# Reading a Nanobody Interface on a GYD Domain Protein

Our target is a GYD domain-containing protein from Candidatus Lokiarchaeota archaeon.

Target sequence: MAYVVCMGSFPSHVGREVGKTFLKLEKLPDFVKTEHVFNTAAGDYIFFSIYKIEDESKYFEGLKAITKRYSGYMDIAGYKYTLYPVLEAKDALSMIGLG

Starting nanobody: QVQLQESGGGLEQAGDSLRLSCAASGLTLYNYFVGWFRQAPGKEREFVAYIISSIGFTYYTNSVKGRFTISRDNAKNTVYLQMNSLKPEDTAVYYCARSADAPRPEDEGYYDYWGQGTQVTVSS

Modelled complex:
Amino acid sequence: MAYVVCMGSFPSHVGREVGKTFLKLEKLPDFVKTEHVFNTAAGDYIFFSIYKIEDESKYFEGLKAITKRYSGYMDIAGYKYTLYPVLEAKDALSMIGLG
Amino acid sequence: QVQLQESGGGLEQAGDSLRLSCAASGLTLYNYFVGWFRQAPGKEREFVAYIISSIGFTYYTNSVKGRFTISRDNAKNTVYLQMNSLKPEDTAVYYCARSADAPRPEDEGYYDYWGQGTQVTVSS
Repeated sequence: MAYVVCMGSFPSHVGREVGKTFLKLEKLPDFVKTEHVFNTAAGDYIFFSIYKIEDESKYFEGLKAITKRYSGYMDIAGYKYTLYPVLEAKDALSMIGLG
Repeated sequence: QVQLQESGGGLEQAGDSLRLSCAASGLTLYNYFVGWFRQAPGKEREFVAYIISSIGFTYYTNSVKGRFTISRDNAKNTVYLQMNSLKPEDTAVYYCARSADAPRPEDEGYYDYWGQGTQVTVSS
């Protein structure tokens, strides 16, 4: 299993445009699942999305599909996002020899 | 227990109004997508309306646009469907459903929690 996290924000006044853009997004591939989406509404909208790529042999295809999802928002002023390739803690600790 | 529970269904006359509620227990609606669907006798279940609860964005099927309004009360963990100018073709069992990610709100496959349904009957 591989995970990609998206963290971002947009001004509250573009929320309708963000919602309209969301309805135009292509479906993610079956091997990419949206694990969790978290939002808050305090001034700006801040979001955190967790994606699970269930087939690690297709990691690059999954990453491209997730990235393409966010490119649909490029014309919305003030929309910001960052994608983080992440490891589960057990895997990260194993790589640095803690254990 | 995790549950969605619809309420507010009943028998109405054409032109009347009715408000449905979808209350959640054991799960939150705030950071989620909530949809209303309906199933008339002998027909497939169809999409009615949805809301992105966090930002208040709403989307409606064409046959209800201008007559139905979806809204939320995050403090009560509840989503509402206000149905005005009811028509006999609105007769159906109405279901609410929750999804973490529904860019195609009419696609039932995105929704992982469903209520039991509430009957709405509209007579001429």

The site on the target spans a helix bearing Phe22 and Leu23, the following loop, strands bearing Thr34, Asn39 and Tyr45, and Arg69 on another helix. Numbering is sequential along each chain, without an antibody scheme, and residues below are the binder's unless assigned to the target.

Nothing here is measured in a laboratory: both structures and outcomes are computed. Each candidate is compared with the parent sequence, the best design so far.

## Tyr59Phe

Does the Tyr59Phe candidate outperform the parent sequence at binding?

Prediction: No, it underperforms. Tyr59 in CDR2 rests against target Leu23, whereas the candidate cannot be placed reliably. Only a hydroxyl is removed, and the contacts do not explain its importance. Tyr59 stays.

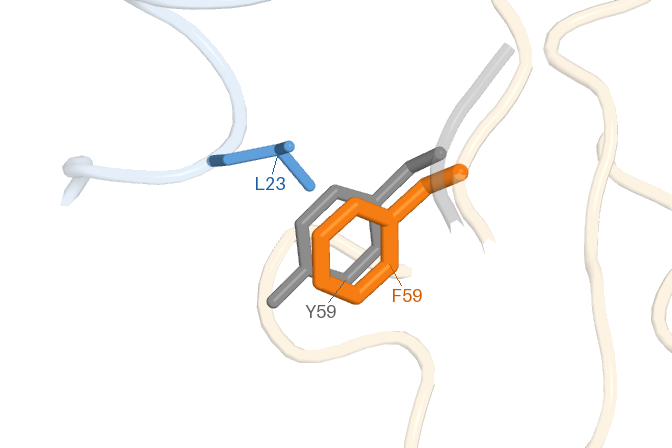
Tyr59Phe beside target Leu23, with the old side chain gray, the new one orange and target residues blue. Here and below, any dashes link polar atoms that lie close in one sampled model; the description keeps to bonds found in a majority of the models.

## Ile55Trp

How would you characterise the impact of Ile55Trp on the bound state?

Prediction: It is about as stable as before. Ile55 in CDR2 touches target Tyr45. With the bulkier tryptophan, the binder's position is uncertain, so we cannot describe new contacts. Ile55 stays.

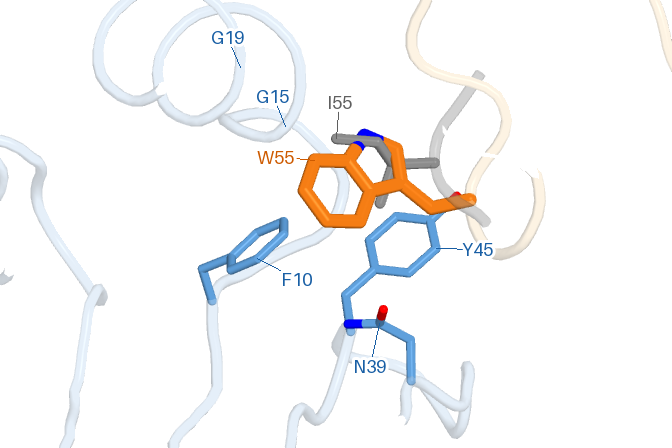
Ile55Trp with target Phe10, Asn39 and Tyr45.

## Ser54Phe

Would Ser54Phe make this nanobody worse or better at binding?

Prediction: Better. Ser54 in CDR2 meets only target Asn39, while phenylalanine also reaches target Thr40 and Tyr45. The broad ring probably covers strand surface that serine leaves exposed. Elsewhere, Asn31 gains a hydrogen bond to target Asn39, and Asp101 loses one to target Thr34. This becomes the parent sequence.

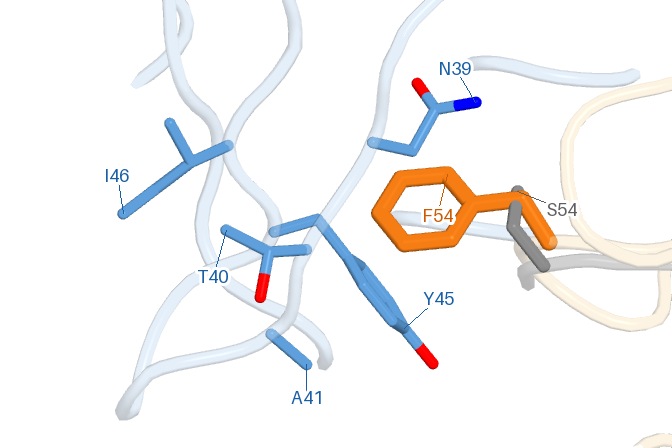
Ser54Phe with target Asn39, Thr40 and Tyr45.

## Phe54Leu/Asp101Met

Does Phe54Leu/Asp101Met bind better than the parent sequence?

Prediction: No, it underperforms badly and is set aside. It removes both the ring against the target's strands and the CDR3 salt bridge to target Arg69. No dependable arrangement emerges, and we cannot apportion the loss.

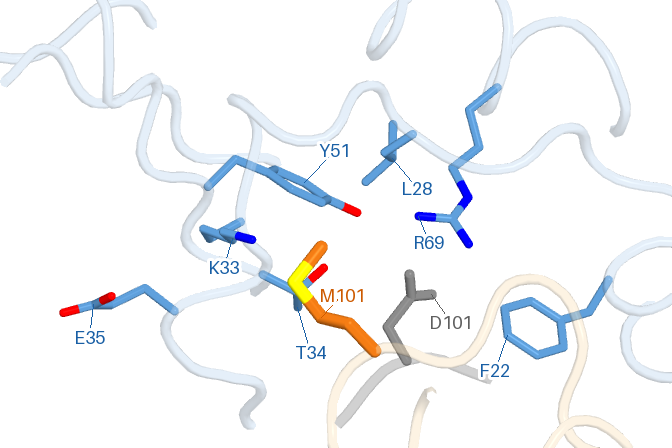
Asp101Met, overlaid on the parent's pose, with target Thr34 and Arg69.

## Phe54Arg/Arg104Lys

What does Phe54Arg/Arg104Lys do to the bound state?

Prediction: It is strongly destabilised. A charged chain replaces the ring at 54. In CDR3, lysine keeps the charge of Arg104 but may not reproduce its hydrogen bonds to the backbone of target Leu23 and Leu25. The new contacts are unresolved, and neither replacement is kept.

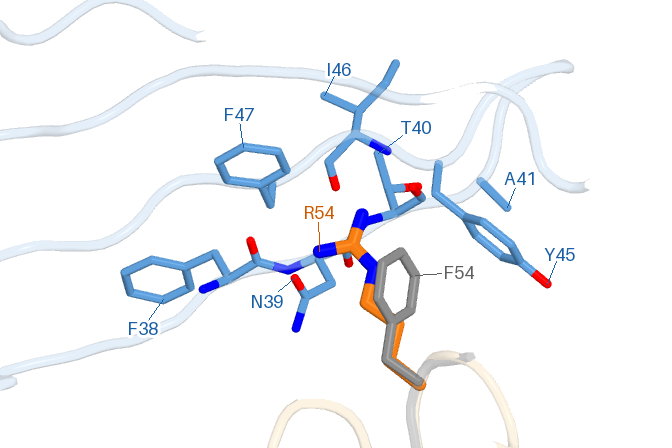
Phe54Arg, overlaid on the parent's pose, with target Asn39, Thr40 and Tyr45.

## Asn31Leu/Phe33Ile

Would Asn31Leu/Phe33Ile weaken binding or strengthen it?

Prediction: Weaken it greatly. In CDR1, Asn31 hydrogen-bonds to target Asn39, and Phe33 lies against target Phe22. Leucine's side chain cannot hydrogen-bond, and isoleucine branches close to the backbone. Either could matter, but the candidate has no trustworthy placement. We keep the parent sequence.

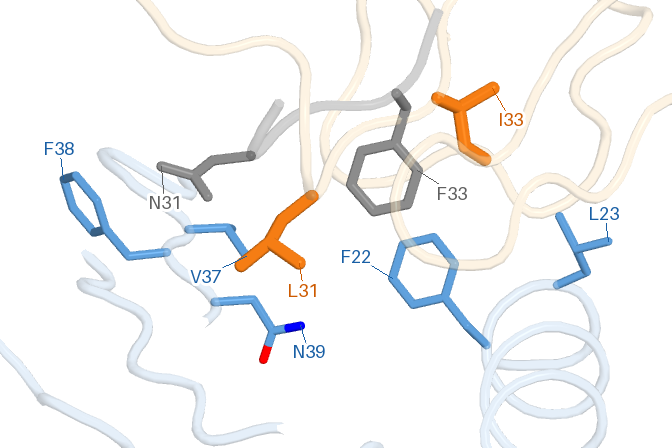
Asn31Leu/Phe33Ile with target Phe22 and Asn39.

## Gly109Ser

Does Gly109Ser outperform the parent sequence?

Prediction: No, they perform alike. Gly109 in CDR3 has no steady partner, and serine only grazes target Lys27, suggesting a peripheral position. Asp101 regains its hydrogen bond to target Thr34, while Ile55 loses contact with target Gly15. Gly109 stays.

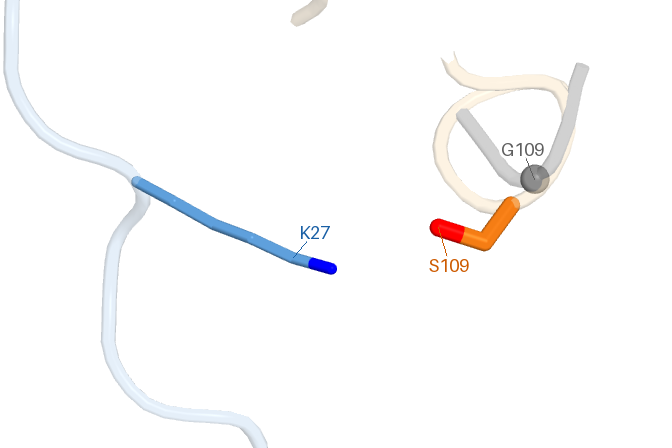
Gly109Ser beside target Lys27.

## Asp101Asn/Arg104Leu

How does Asp101Asn/Arg104Leu affect the bound state?

Prediction: It is severely destabilised. Asparagine lacks the charge for a salt bridge with target Arg69, and leucine lacks arginine's donors for the target backbone. Either loss could explain the poorly defined complex. Both original residues stay.

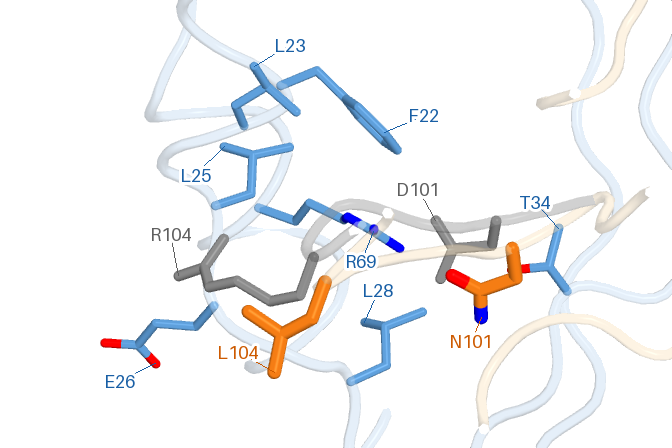
Asp101Asn/Arg104Leu, overlaid on the parent's pose, with target Leu23, Leu25 and Arg69.

## Ala100Gln/Tyr110Gln

Hypothetically, would Ala100Gln/Tyr110Gln make binding worse or better?

Prediction: Better. In CDR3, Ala100 scarcely reaches target Thr34, whereas the longer, polar glutamine hydrogen-bonds to its backbone. Gln110 touches target Lys27 less than tyrosine does, while Pro103 and Arg104 now contact that lysine and Asp107 forms a salt bridge with it. The loop may fit more closely, though neither replacement earns sole credit. Both enter the parent sequence.

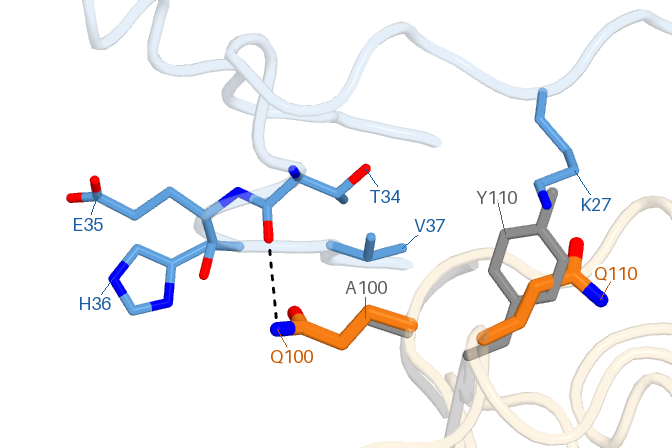
Ala100Gln/Tyr110Gln with target Lys27, Thr34 and Val37.

## Tyr30Asp/Asn31Tyr

Does Tyr30Asp/Asn31Tyr outperform the parent sequence at binding?

Prediction: No, it underperforms. Both original CDR1 residues contact target Asn39, Asn31 through a hydrogen bond. Asp30 finds no steady partner, and Tyr31 leans on target Phe38 instead. Releasing target Asn39 is a plausible cost, and the pair is dropped.

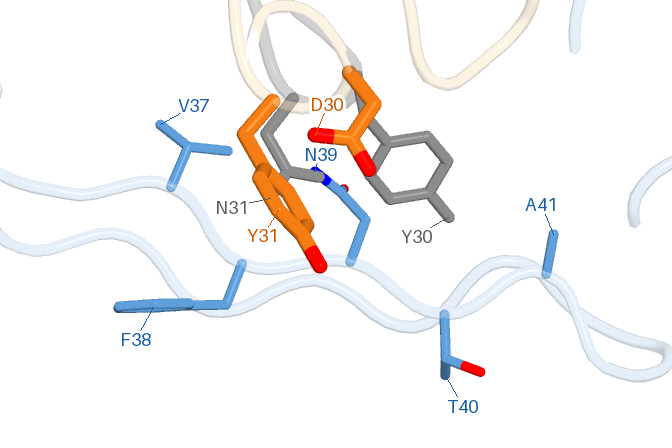
Tyr30Asp/Asn31Tyr with target Phe38 and Asn39.

## Arg104Gly/Gln110Tyr

What is the impact of Arg104Gly/Gln110Tyr on the bound state?

Prediction: It is greatly destabilised, with no reliable geometry. Glycine has no side chain to reach the target's backbone or Lys27. Since earlier parents tolerate Tyr110, suspicion falls on losing Arg104, although that is not tested alone. Neither replacement is kept.

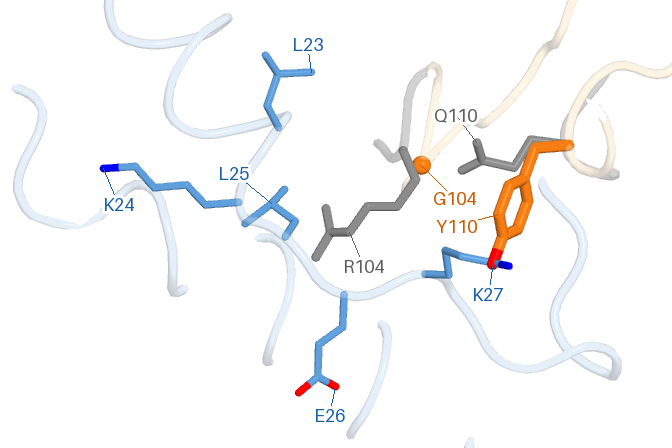
Arg104Gly/Gln110Tyr, overlaid on the parent's pose, with target Leu23, Leu25 and Lys27.

## Phe54Val

Would Phe54Val make this a worse binder or a better one?

Prediction: Worse. Phenylalanine spans target Asn39, Thr40 and Tyr45, while valine merely brushes the last. Asn31 also loses contacts with target Asn39. Hydrophobicity without reach appears insufficient, so Phe54 stays.

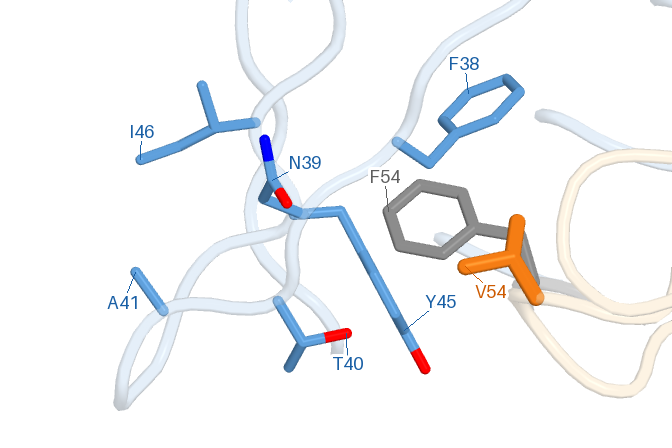
Phe54Val with target Asn39, Thr40 and Tyr45.

## Ile52Leu

Does Ile52Leu bind better than the parent sequence?

Prediction: No, it underperforms by a wide margin. Ile52 in CDR2 only skims target Gly19 and Phe22, yet leucine leaves the binder without a convincing placement. Those light contacts do not explain the loss; perhaps isoleucine's branching supports the loop's shape. Ile52 stays.

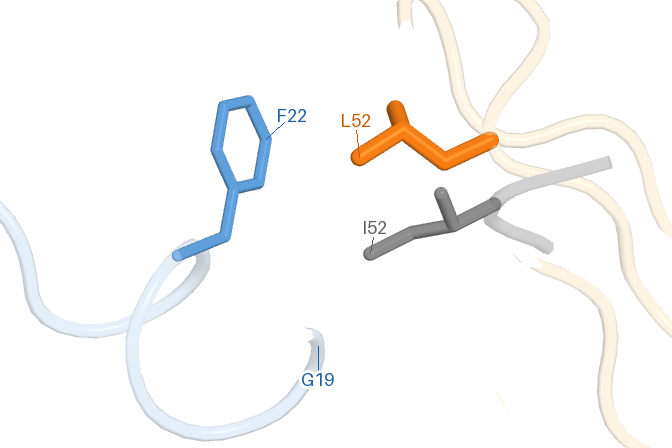
Ile52Leu with target Gly19 and Phe22.

## Asn31His

How would you characterise the effect of Asn31His on the bound state?

Prediction: Its stability is essentially unaltered. Like asparagine, histidine hydrogen-bonds to target Asn39, here to its backbone, and it also touches target Phe38. Preserving a polar link may be enough. Asn31 stays.

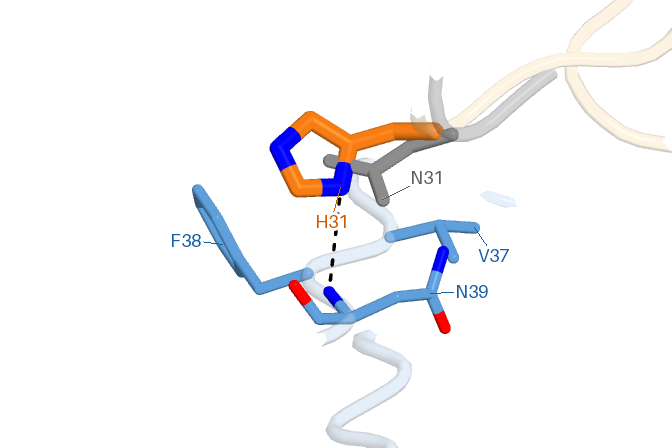
Asn31His with target Val37, Phe38 and Asn39.

## Phe33Gln

Would Phe33Gln make binding worse or better?

Prediction: Better. Both side chains lie against target Phe22, so the contacts offer no clear explanation. Flexible, polar glutamine may suit a partly exposed position. It joins the parent sequence.

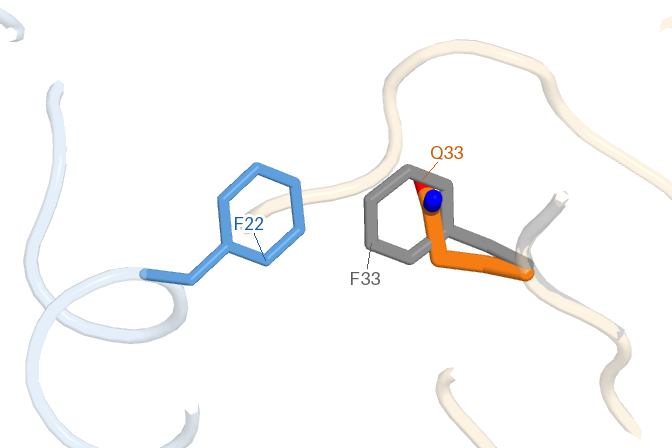
Phe33Gln beside target Phe22.

## Tyr50Leu/Phe54Asn

Does Tyr50Leu/Phe54Asn outperform the parent sequence?

Prediction: No, it falls far behind and is dropped. In CDR2, Leu50 hardly reaches target Leu23, which tyrosine rests against, and Asn54 retains only target Asn39. Asn31 loses contacts there too. New hydrogen bonds from Gln100 and Asp101 to target Glu35 and Thr34 apparently cannot offset losing both rings.

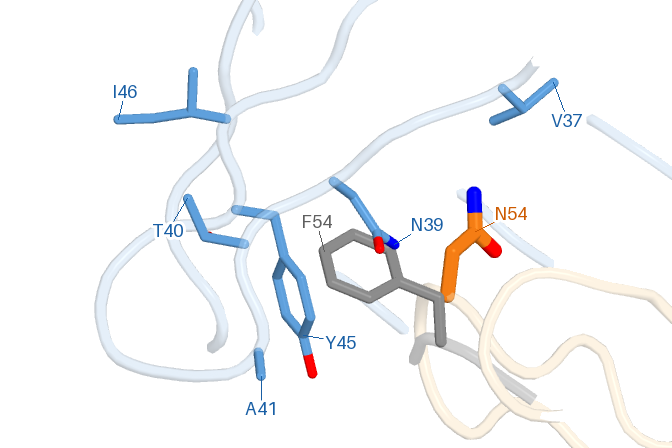
Phe54Asn with target Asn39, Thr40 and Tyr45.

## Asp101Gly

What does Asp101Gly do to the bound state?

Prediction: It is strongly destabilised. The salt bridge to target Arg69 gives way to glancing contact, and Pro103 and Arg104 slip off target Lys27. This lone replacement shows that Asp101 matters, probably through its charge, though glycine may also loosen the loop. Asp101 stays.

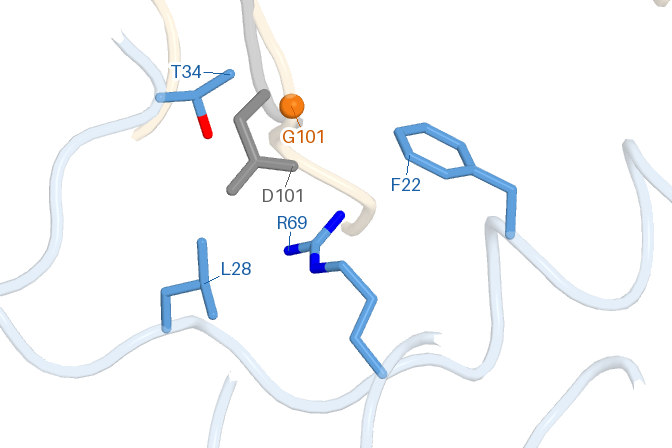
Asp101Gly with target Phe22, Thr34 and Arg69.

## The resulting design

The best design overall carries Phe33Gln/Ser54Phe/Ala100Gln/Tyr110Gln. It is predicted to bind far better than the start, with moderate confidence in the modelled interface.

Final sequence: QVQLQESGGGLEQAGDSLRLSCAASGLTLYNYQVGWFRQAPGKEREFVAYIISFIGFTYYTNSVKGRFTISRDNAKNTVYLQMNSLKPEDTAVYYCARSQDAPRPEDEGQYDYWGQGTQVTVSS

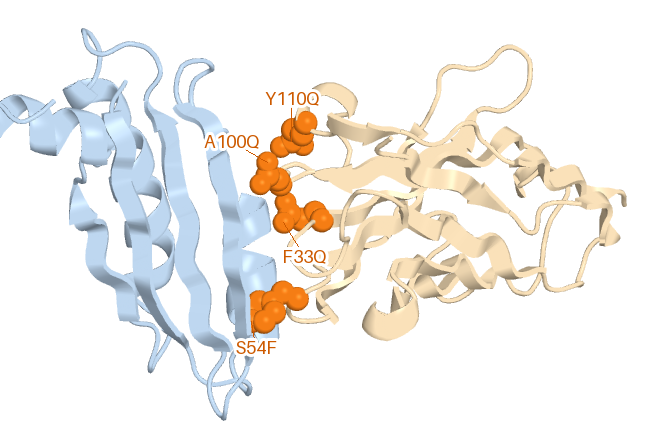
The final complex, with the target pale blue, the binder pale orange and side chains that differ from the start as orange spheres.

## What does this target want?

Along the target's strands, the predictions favor a broad aromatic ring at binder position 54 and a hydrogen-bonding asparagine or histidine at 31. Against the helix bearing target Phe22 and Leu23, they favor Gln33, Ile52 and Tyr59. Tyr50, Phe57 and Pro105 also cover that helix, though none is tested alone.

In CDR3, they favor an acidic Asp101 facing target Arg69 and, on evidence from paired replacements, Arg104 bonding to the target backbone, with glutamines at 100 and 110.

They argue against shrinking position 54, stripping the charged CDR3 side chains, or assuming a conservative replacement is safe: even moving a methyl group at 52 or removing a hydroxyl at 59 weakens predicted binding.